Q: What surface does this antibody Fv cover on its target, an Asp23/Gls24 family envelope stress response protein from Lactobacillales?

The target is: MADKIEAYKHNQVQATGAIEIAPQVIENIAAATALQSKGVRAIKRANKTIQDVFQRDAGVILYQNDRNEMVLDMSVELYFGTAVIAVAQNIQSQVIDQVKYMTDITIDVVNVHVTNLYMEKASK

The starting Fv is: VH: EVQLVQSGAEVKKPGASVKVSCKASGYTFILNSMHWVRQAPGQGLEWIGGIGGYSGKAIYRRKFQGRVTMTADTSTSTVYMELSSLRSEDTAVYYCARLLLHRLDYWGQGTLVTVSS VL: DVQVTQSPSSLSASVGDRVTITCRSSQSALEYNGKSALSWYLHKPGKAPQLLIYEASTRASGVPDRFSGSGSGTDFTLTISSLQPEDFATYYCMQIGIETFTFGQGTKVEIK

In silico complex, binder last:
């Protein structure tokens, strides 16, 4: 699974050239997918560290864990009153499906961190 | 399985440069930064700097600014560290180590660089 | 710059002893998802350093239960509950900051 990203960079030989997919593209797909899910208000950035030299501004981090699994680590803010577990599980399945559809890359794990619940004010 | 394999030991004279390689395998190279840490004889571990596998952007400890250059070659999954204007106090074992979410989880075997007249 | 000081610098202990090493920083450790960016490493001569603990208290894969970490802010502790023969080594904490990684000066654990 991880080899597909590197394989597209190194091993793809075509008359028109190589196809390479940046990790940021995968992170952006995940963020956009989550933001379209019902109940999701925002995707939040992690705190700054030296790791931010390699920065991705989507509130999503793609990495491989120690079992060589592809992991998306997502931080989301939901609206108050949302079915938190159900929405988080829907985000997981929709992100895996959308990344696979758009890039043919398999994501093994999607971690959803619900960082806040937003209280929507009554208004006109 | 993640492996970091470094180039062999080097003996250099003061004023010369040394270039150490670190070849990564077993993970998607561009997803992580690679860091260099050294240990001089009788001393502790000292961070030198790091480089992003995708961006190729490097950050160096201030002490080494101007003398160190790190590069990454994504086609071979290899990181290089070049240290110039060598001094006897640069004699050390140099390690590469992978950063995963605020930890150096895999380390190369180390490369001894000896600087002597 | 961040200063990181380990205590003690060295100690002598017997197999079976409980060993405690402290790591104190001049600045609070940065946090990610409520976890401190502080890690512990074991280093033996002729070998590469080995990750023991990350996020102050999480054991790395394959690290025995006798190793535990605790602390927050500026003060962190590594505890070895029952020292084994293979644990005689030098231990380092490392703090990840905004612009640097900073290792403590190390704590050498020697056989008594």
């Amino acid at each position: 699974m991880a080899d597909k990203i590197e394989a597209y960079k190194h091993n793809q030989v075509q008359a028109t050239g190589a196809i390479e997919i940046a990790p940021q593209v995968i992170e952006n797909i995940a963020a956009a997918t989550a933001l379209q899910s019902k109940g999701v208000r925002a995707i939040k950035r992690a705190n700054k560290t030296i790791q931010d030299v390699f920065q991705r501004d989507a509130g999503v981090i793609l990495y491989q864990n120690d079992r060589n699994e592809m992991v998306l680590d997502m931080s989301v803010e939901l609206y108050f009153g949302t079915a938190v577990i159900a929405v988080a599980q829907n985000i997981q399945s929709q992100v895996i499906d959308q990344v696979k559809y758009m890039t043919d890359i398999t994501i093994d794990v999607v971690n959803v961190h619900v960082t806040n619940l937003y209280m929507e004010k009554a208004s006109k | 399985e993640v492996q970091l394999v470094q180039s062999g030991a080097e003996v250099k004279k003061p004023g010369a440069s040394v270039k150490v390689s670190c070849k990564a395998s077993g993970y998607t190279f561009i997803l992580n930064s690679m860091h260099w840490v050294r240990q001089a004889p009788g001393q502790g571990l000292e961070w030198i700097g790091g480089i992003g596998g995708y961006s190729g952007k490097a950050i160096y400890r201030r002490k080494f600014q101007g003398r160190v250059t790190m590069t990454a070659d994504t086609s071979t999954s290899t990181v290089y560290m070049e240290l110039s204007s060598l001094r006897s106090e640069d004699t050390a074992v140099y390690y590469c180590a992978r950063l995963l979410l605020h930890r150096l989880d895999y380390w190369g075997q180390g490369t001894l660089v000896t600087v002597s007249s | 710059d961040v200063q990181v000081t380990q205590s003690p610098s060295s100690l002598s202990a017997s197999v079976g002893d409980r060993v405690t090493i402290t790591c104190r920083s001049s600045q609070s450790a940065l946090e990610y998802n409520g976890k401190s960016a502080l890690s512990w490493y074991l280093h033996k001569p002729g070998k590469a350093p080995q990750l023991l603990i990350y996020e102050a208290s999480t054991r790395a894969s394959g690290v025995p239960d006798r190793f535990s970490g605790s602390g927050s802010g500026t003060d962190f502790t590594l505890t070895i509950s029952s020292l084994q023969p293979e644990d005689f080594a030098t231990y380092y904490c490392m703090q990840i900051g905004i612009e640097t990684f900073t290792f403590g000066q190390g704590t050498k654990v020697e056989i008594k």

A: It covers target helix residues such as Pro23, Ile50 and Phe54, and strand residues including Leu62, Tyr63, Gln64 and Met70. Numbering runs sequentially along each chain. All structures and binding changes here are computed, not measured.

Q: What does VH Leu31 to Gly do in CDR-H1?

A: It is predicted to impair binding. Leucine rests against target Pro23, Leu62, Tyr63, Gln64 and Met70. The variant cannot be placed reliably, but glycine presumably leaves this largely nonpolar patch uncovered.

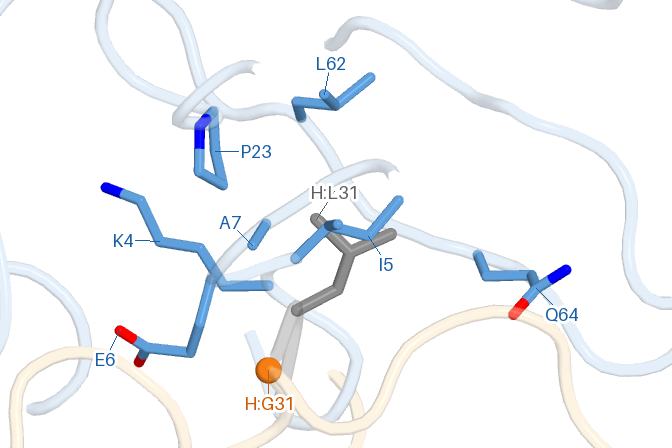
VH Leu31 to Gly, with the old side chain gray, the new residue orange, and target residues including Pro23, Leu62 and Gln64 blue. Here and below, any dashes link polar atoms that lie close in one sampled model; the text follows the consensus of the predictions, so the two can differ.

Q: And VH Tyr54 to Met, in CDR-H2?

A: Predicted affinity is lower. Tyrosine lies against target Ala22 and Pro23. A flexible methionine may match proline less well than a flat ring does, though the variant's pose is uncertain.

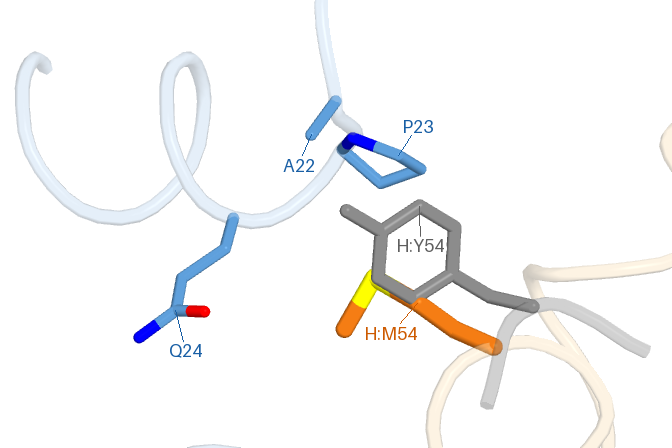
VH Tyr54 to Met, beside target Ala22, Pro23 and Gln24.

Q: What about VL Asn33 to Tyr, in CDR-L1?

A: The calculation favors it, and it joins the incumbent. Asparagine only grazes target Asp73, Ser75 and His113, whereas tyrosine hydrogen-bonds to Ser75 and leans on His113. Its longer reach and hydroxyl appear to suit these polar strands.

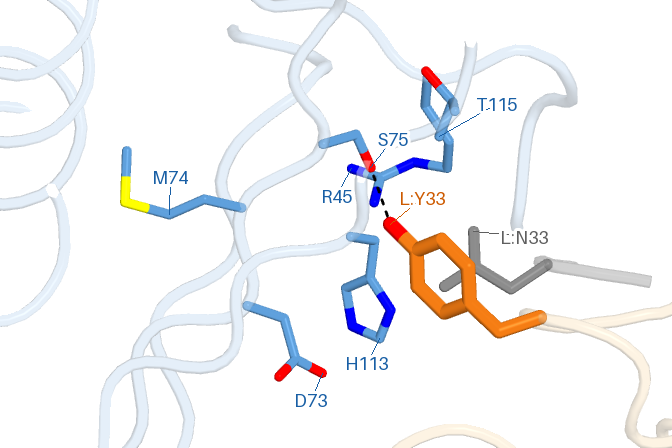
VL Asn33 to Tyr, with target Asp73, Ser75 and His113.

Q: How does VH Leu31 to Lys fare?

A: It is a far poorer predicted binder. Leucine contacts target Leu62, Gln64 and Met70 in the incumbent. No dependable pose emerges for the variant, but burying a charge there is probably costly.

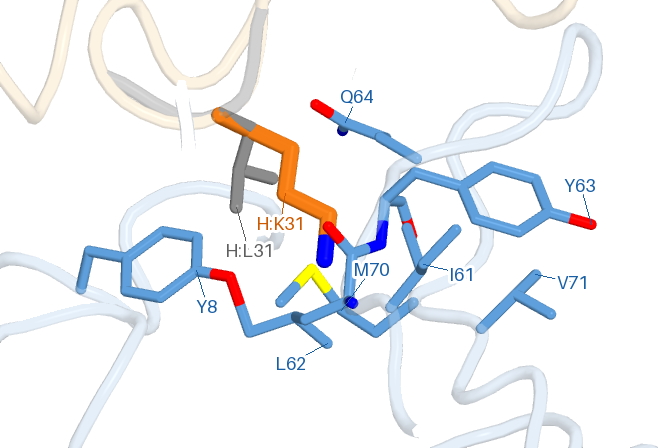
VH Leu31 to Lys, laid onto the earlier design's pose near target Leu62, Gln64 and Met70.

Q: And VH Ile30 to Asp, in CDR-H1?

A: Predicted affinity is about unchanged, so the incumbent stays. Packing against target Pro23 gives way to a salt bridge with Lys9, apparently an even trade.

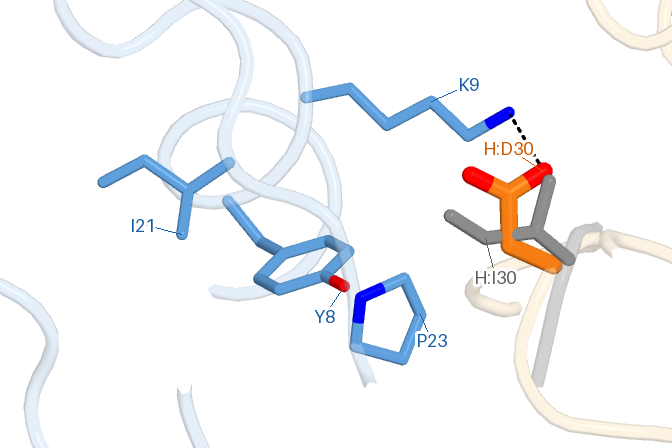
VH Ile30 to Asp, near target Lys9 and Pro23.

Q: What comes of the trial of VH Leu100 to Tyr, in CDR-H3?

A: It is computed to be unfavorable. Leucine sits against target Tyr63. The larger ring may not fit, although without a trustworthy pose that remains a guess.

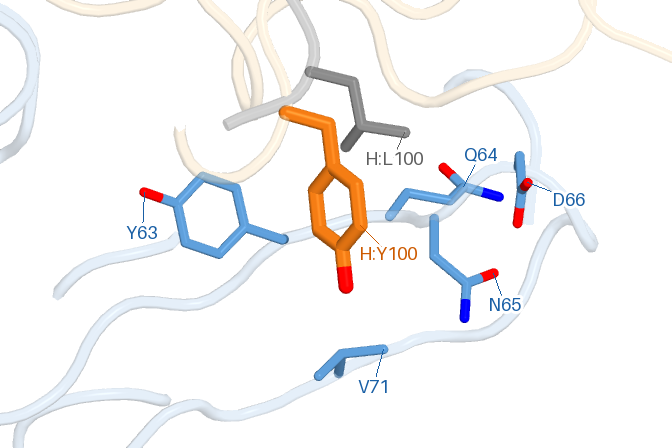
VH Leu100 to Tyr, with target Tyr63, Gln64 and Asn65.

Q: And VH Thr28 to Ile, in CDR-H1?

A: This mutation is predicted to improve binding and is carried forward. Threonine touches target Tyr8 and makes a backbone hydrogen bond to Gln64. Isoleucine keeps both and adds packing with Ile5, Gln64 and Met70, suggesting that a larger nonpolar side chain fills the space between helix and strands.

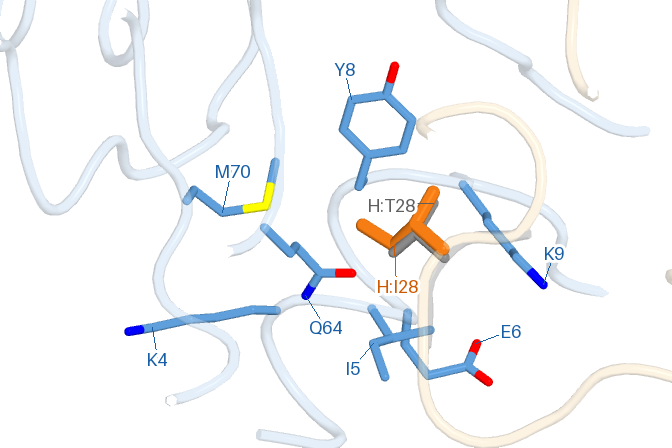
VH Thr28 to Ile, among target Ile5, Tyr8, Gln64 and Met70.

Q: What does VH Leu31 to Tyr do?

A: The calculation disfavors it. Leucine now contacts target Tyr8, Pro23, Leu62, Tyr63 and Met70, with a backbone hydrogen bond to Gln55. Tyrosine retains Pro23, Leu62 and Met70 and bonds to the Ile21 backbone, but gives up the rest. Elsewhere, VH Lys57 gains a hydrogen bond to the target Val53 backbone, while VL Ile96 leaves target Ile50. The ring seems to fit this patch less well.

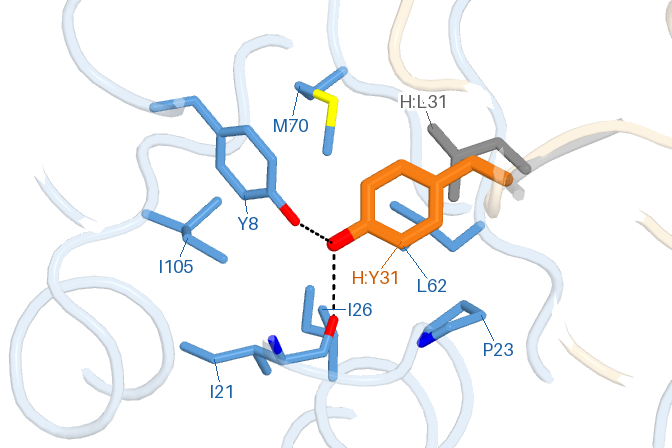
VH Leu31 to Tyr, with target Ile21, Pro23, Leu62 and Met70.

Q: And VH Leu31 to Asn?

A: Predicted affinity is much lower, and the variant's placement is unreliable. Asparagine is close to leucine in size, so its polarity is the likely problem beside target Pro23, Leu62 and Met70.

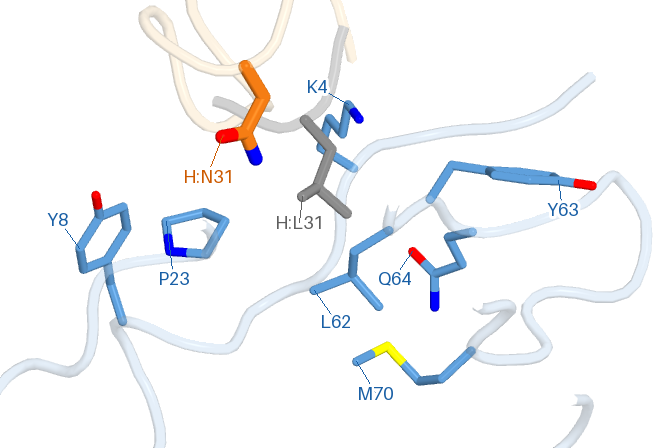
VH Leu31 to Asn, near target Pro23, Leu62 and Met70.

Q: What about VH Gly52 to Leu, in CDR-H2?

A: It is computed to be roughly neutral and is not kept. Leucine packs against target Phe54, which glycine hardly reaches, and VH Lys57 gains a bond to the target Val53 backbone. Losses may offset this: VH His35 and VH Ser55 lose their contacts with Phe54, and VL Ile96 parts from target Ile50.

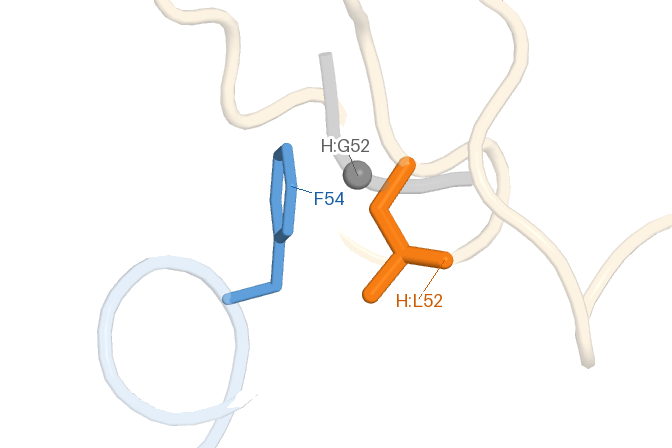
VH Gly52 to Leu, beside target Phe54.

Q: And VL Phe101 to Leu, in CDR-L3?

A: The variant is a better predicted binder and becomes the incumbent. Phenylalanine presses on target Ile50, which leucine only brushes, while VL Tyr32 gains packing with target Asp73. These contacts do not clearly explain the improvement.

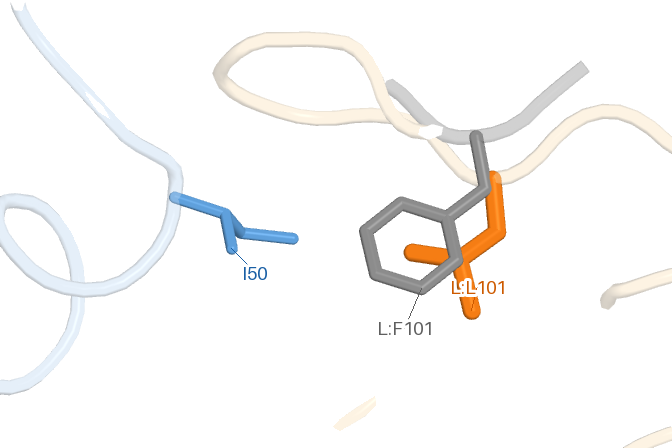
VL Phe101 to Leu, beside target Ile50.

Q: How does VH Tyr54 to Asp fare?

A: It is predicted to impair binding. Aspartate trades packing with target Ala22 and Pro23 for a salt bridge to Arg56, and the Fv shifts. VH Ile59 and VL Leu101 gain contact with target Ile50, but VH Leu99 loses it, VH Ile28 leaves target Ile5, and VH Leu101 loses its backbone hydrogen bond to target Gln51. The charge pair apparently cannot make up for the ring.

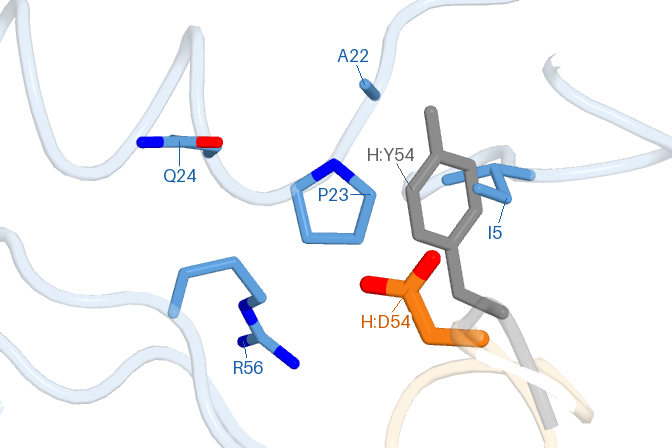
VH Tyr54 to Asp, with target Ala22, Pro23 and Arg56.

Q: And VH Ile30 to Thr?

A: Predicted affinity is higher, so the mutation stays. Isoleucine touches target Tyr8 and Pro23, and threonine only Pro23. The contacts offer no clear reason, though a partly exposed site could explain why both threonine and aspartate are tolerated.

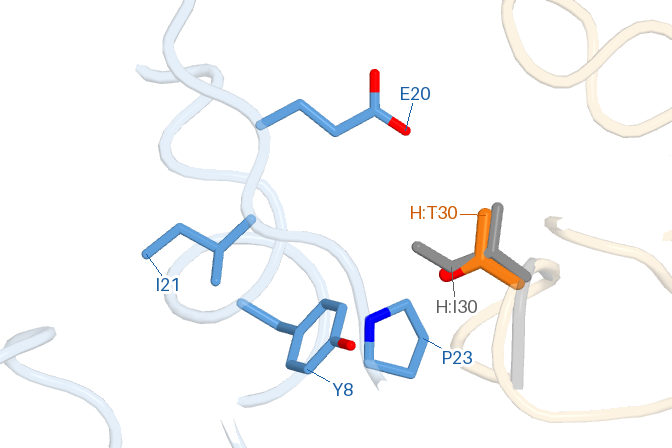
VH Ile30 to Thr, near target Tyr8 and Pro23.

Q: What about VH Tyr27 to Leu, in CDR-H1?

A: It is disfavored by the calculation. Tyrosine skims target Ile5 and Gln64, and leucine only Gln64. VH Ile59, Arg98 and Leu100 gain contacts with target Ile50, Gln64 and Asn65, respectively, while VH Thr30, Leu31 and Leu101 lose theirs with target Pro23, Gln64 and Gln51. The tyrosine may act indirectly by supporting its loop.

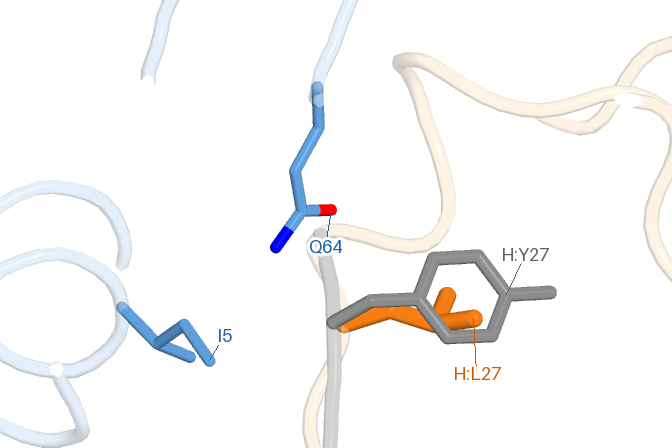
VH Tyr27 to Leu, with target Ile5 and Gln64.

Q: Which design is best overall?

A: The one combining VH Thr28 to Ile, VH Ile30 to Thr, VL Asn33 to Tyr and VL Phe101 to Leu. It is a far better predicted binder than the start, with moderate confidence in its modelled interface.

Its sequence is: VH: EVQLVQSGAEVKKPGASVKVSCKASGYIFTLNSMHWVRQAPGQGLEWIGGIGGYSGKAIYRRKFQGRVTMTADTSTSTVYMELSSLRSEDTAVYYCARLLLHRLDYWGQGTLVTVSS VL: DVQVTQSPSSLSASVGDRVTITCRSSQSALEYYGKSALSWYLHKPGKAPQLLIYEASTRASGVPDRFSGSGSGTDFTLTISSLQPEDFATYYCMQIGIETLTFGQGTKVEIK

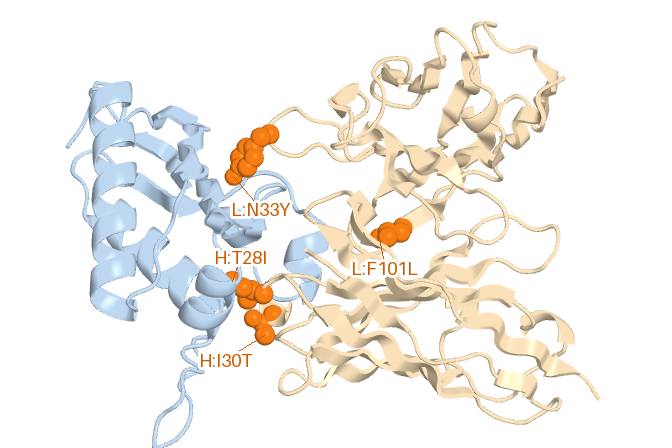
The final complex, with the target pale blue, the Fv pale orange and the mutated side chains as orange spheres.

Q: What does this target want from a binder?

A: The predictions favor aliphatic side chains around target Gln64 and Met70: isoleucine at VH 28 and especially leucine at VH 31. They favor tyrosine at VH 54 against target Pro23, tyrosine at VL 33 against target Ser75 and His113, and leucine over tyrosine at VH 100 beside target Tyr63. For less evident reasons, they also prefer VH Tyr27, VH Thr30 and VL Leu101.

They argue against charged, polar, tiny or bulky replacements at VH 31, and against giving up the ring at VH 54. Neither trial that trades packing for a salt bridge raises predicted affinity.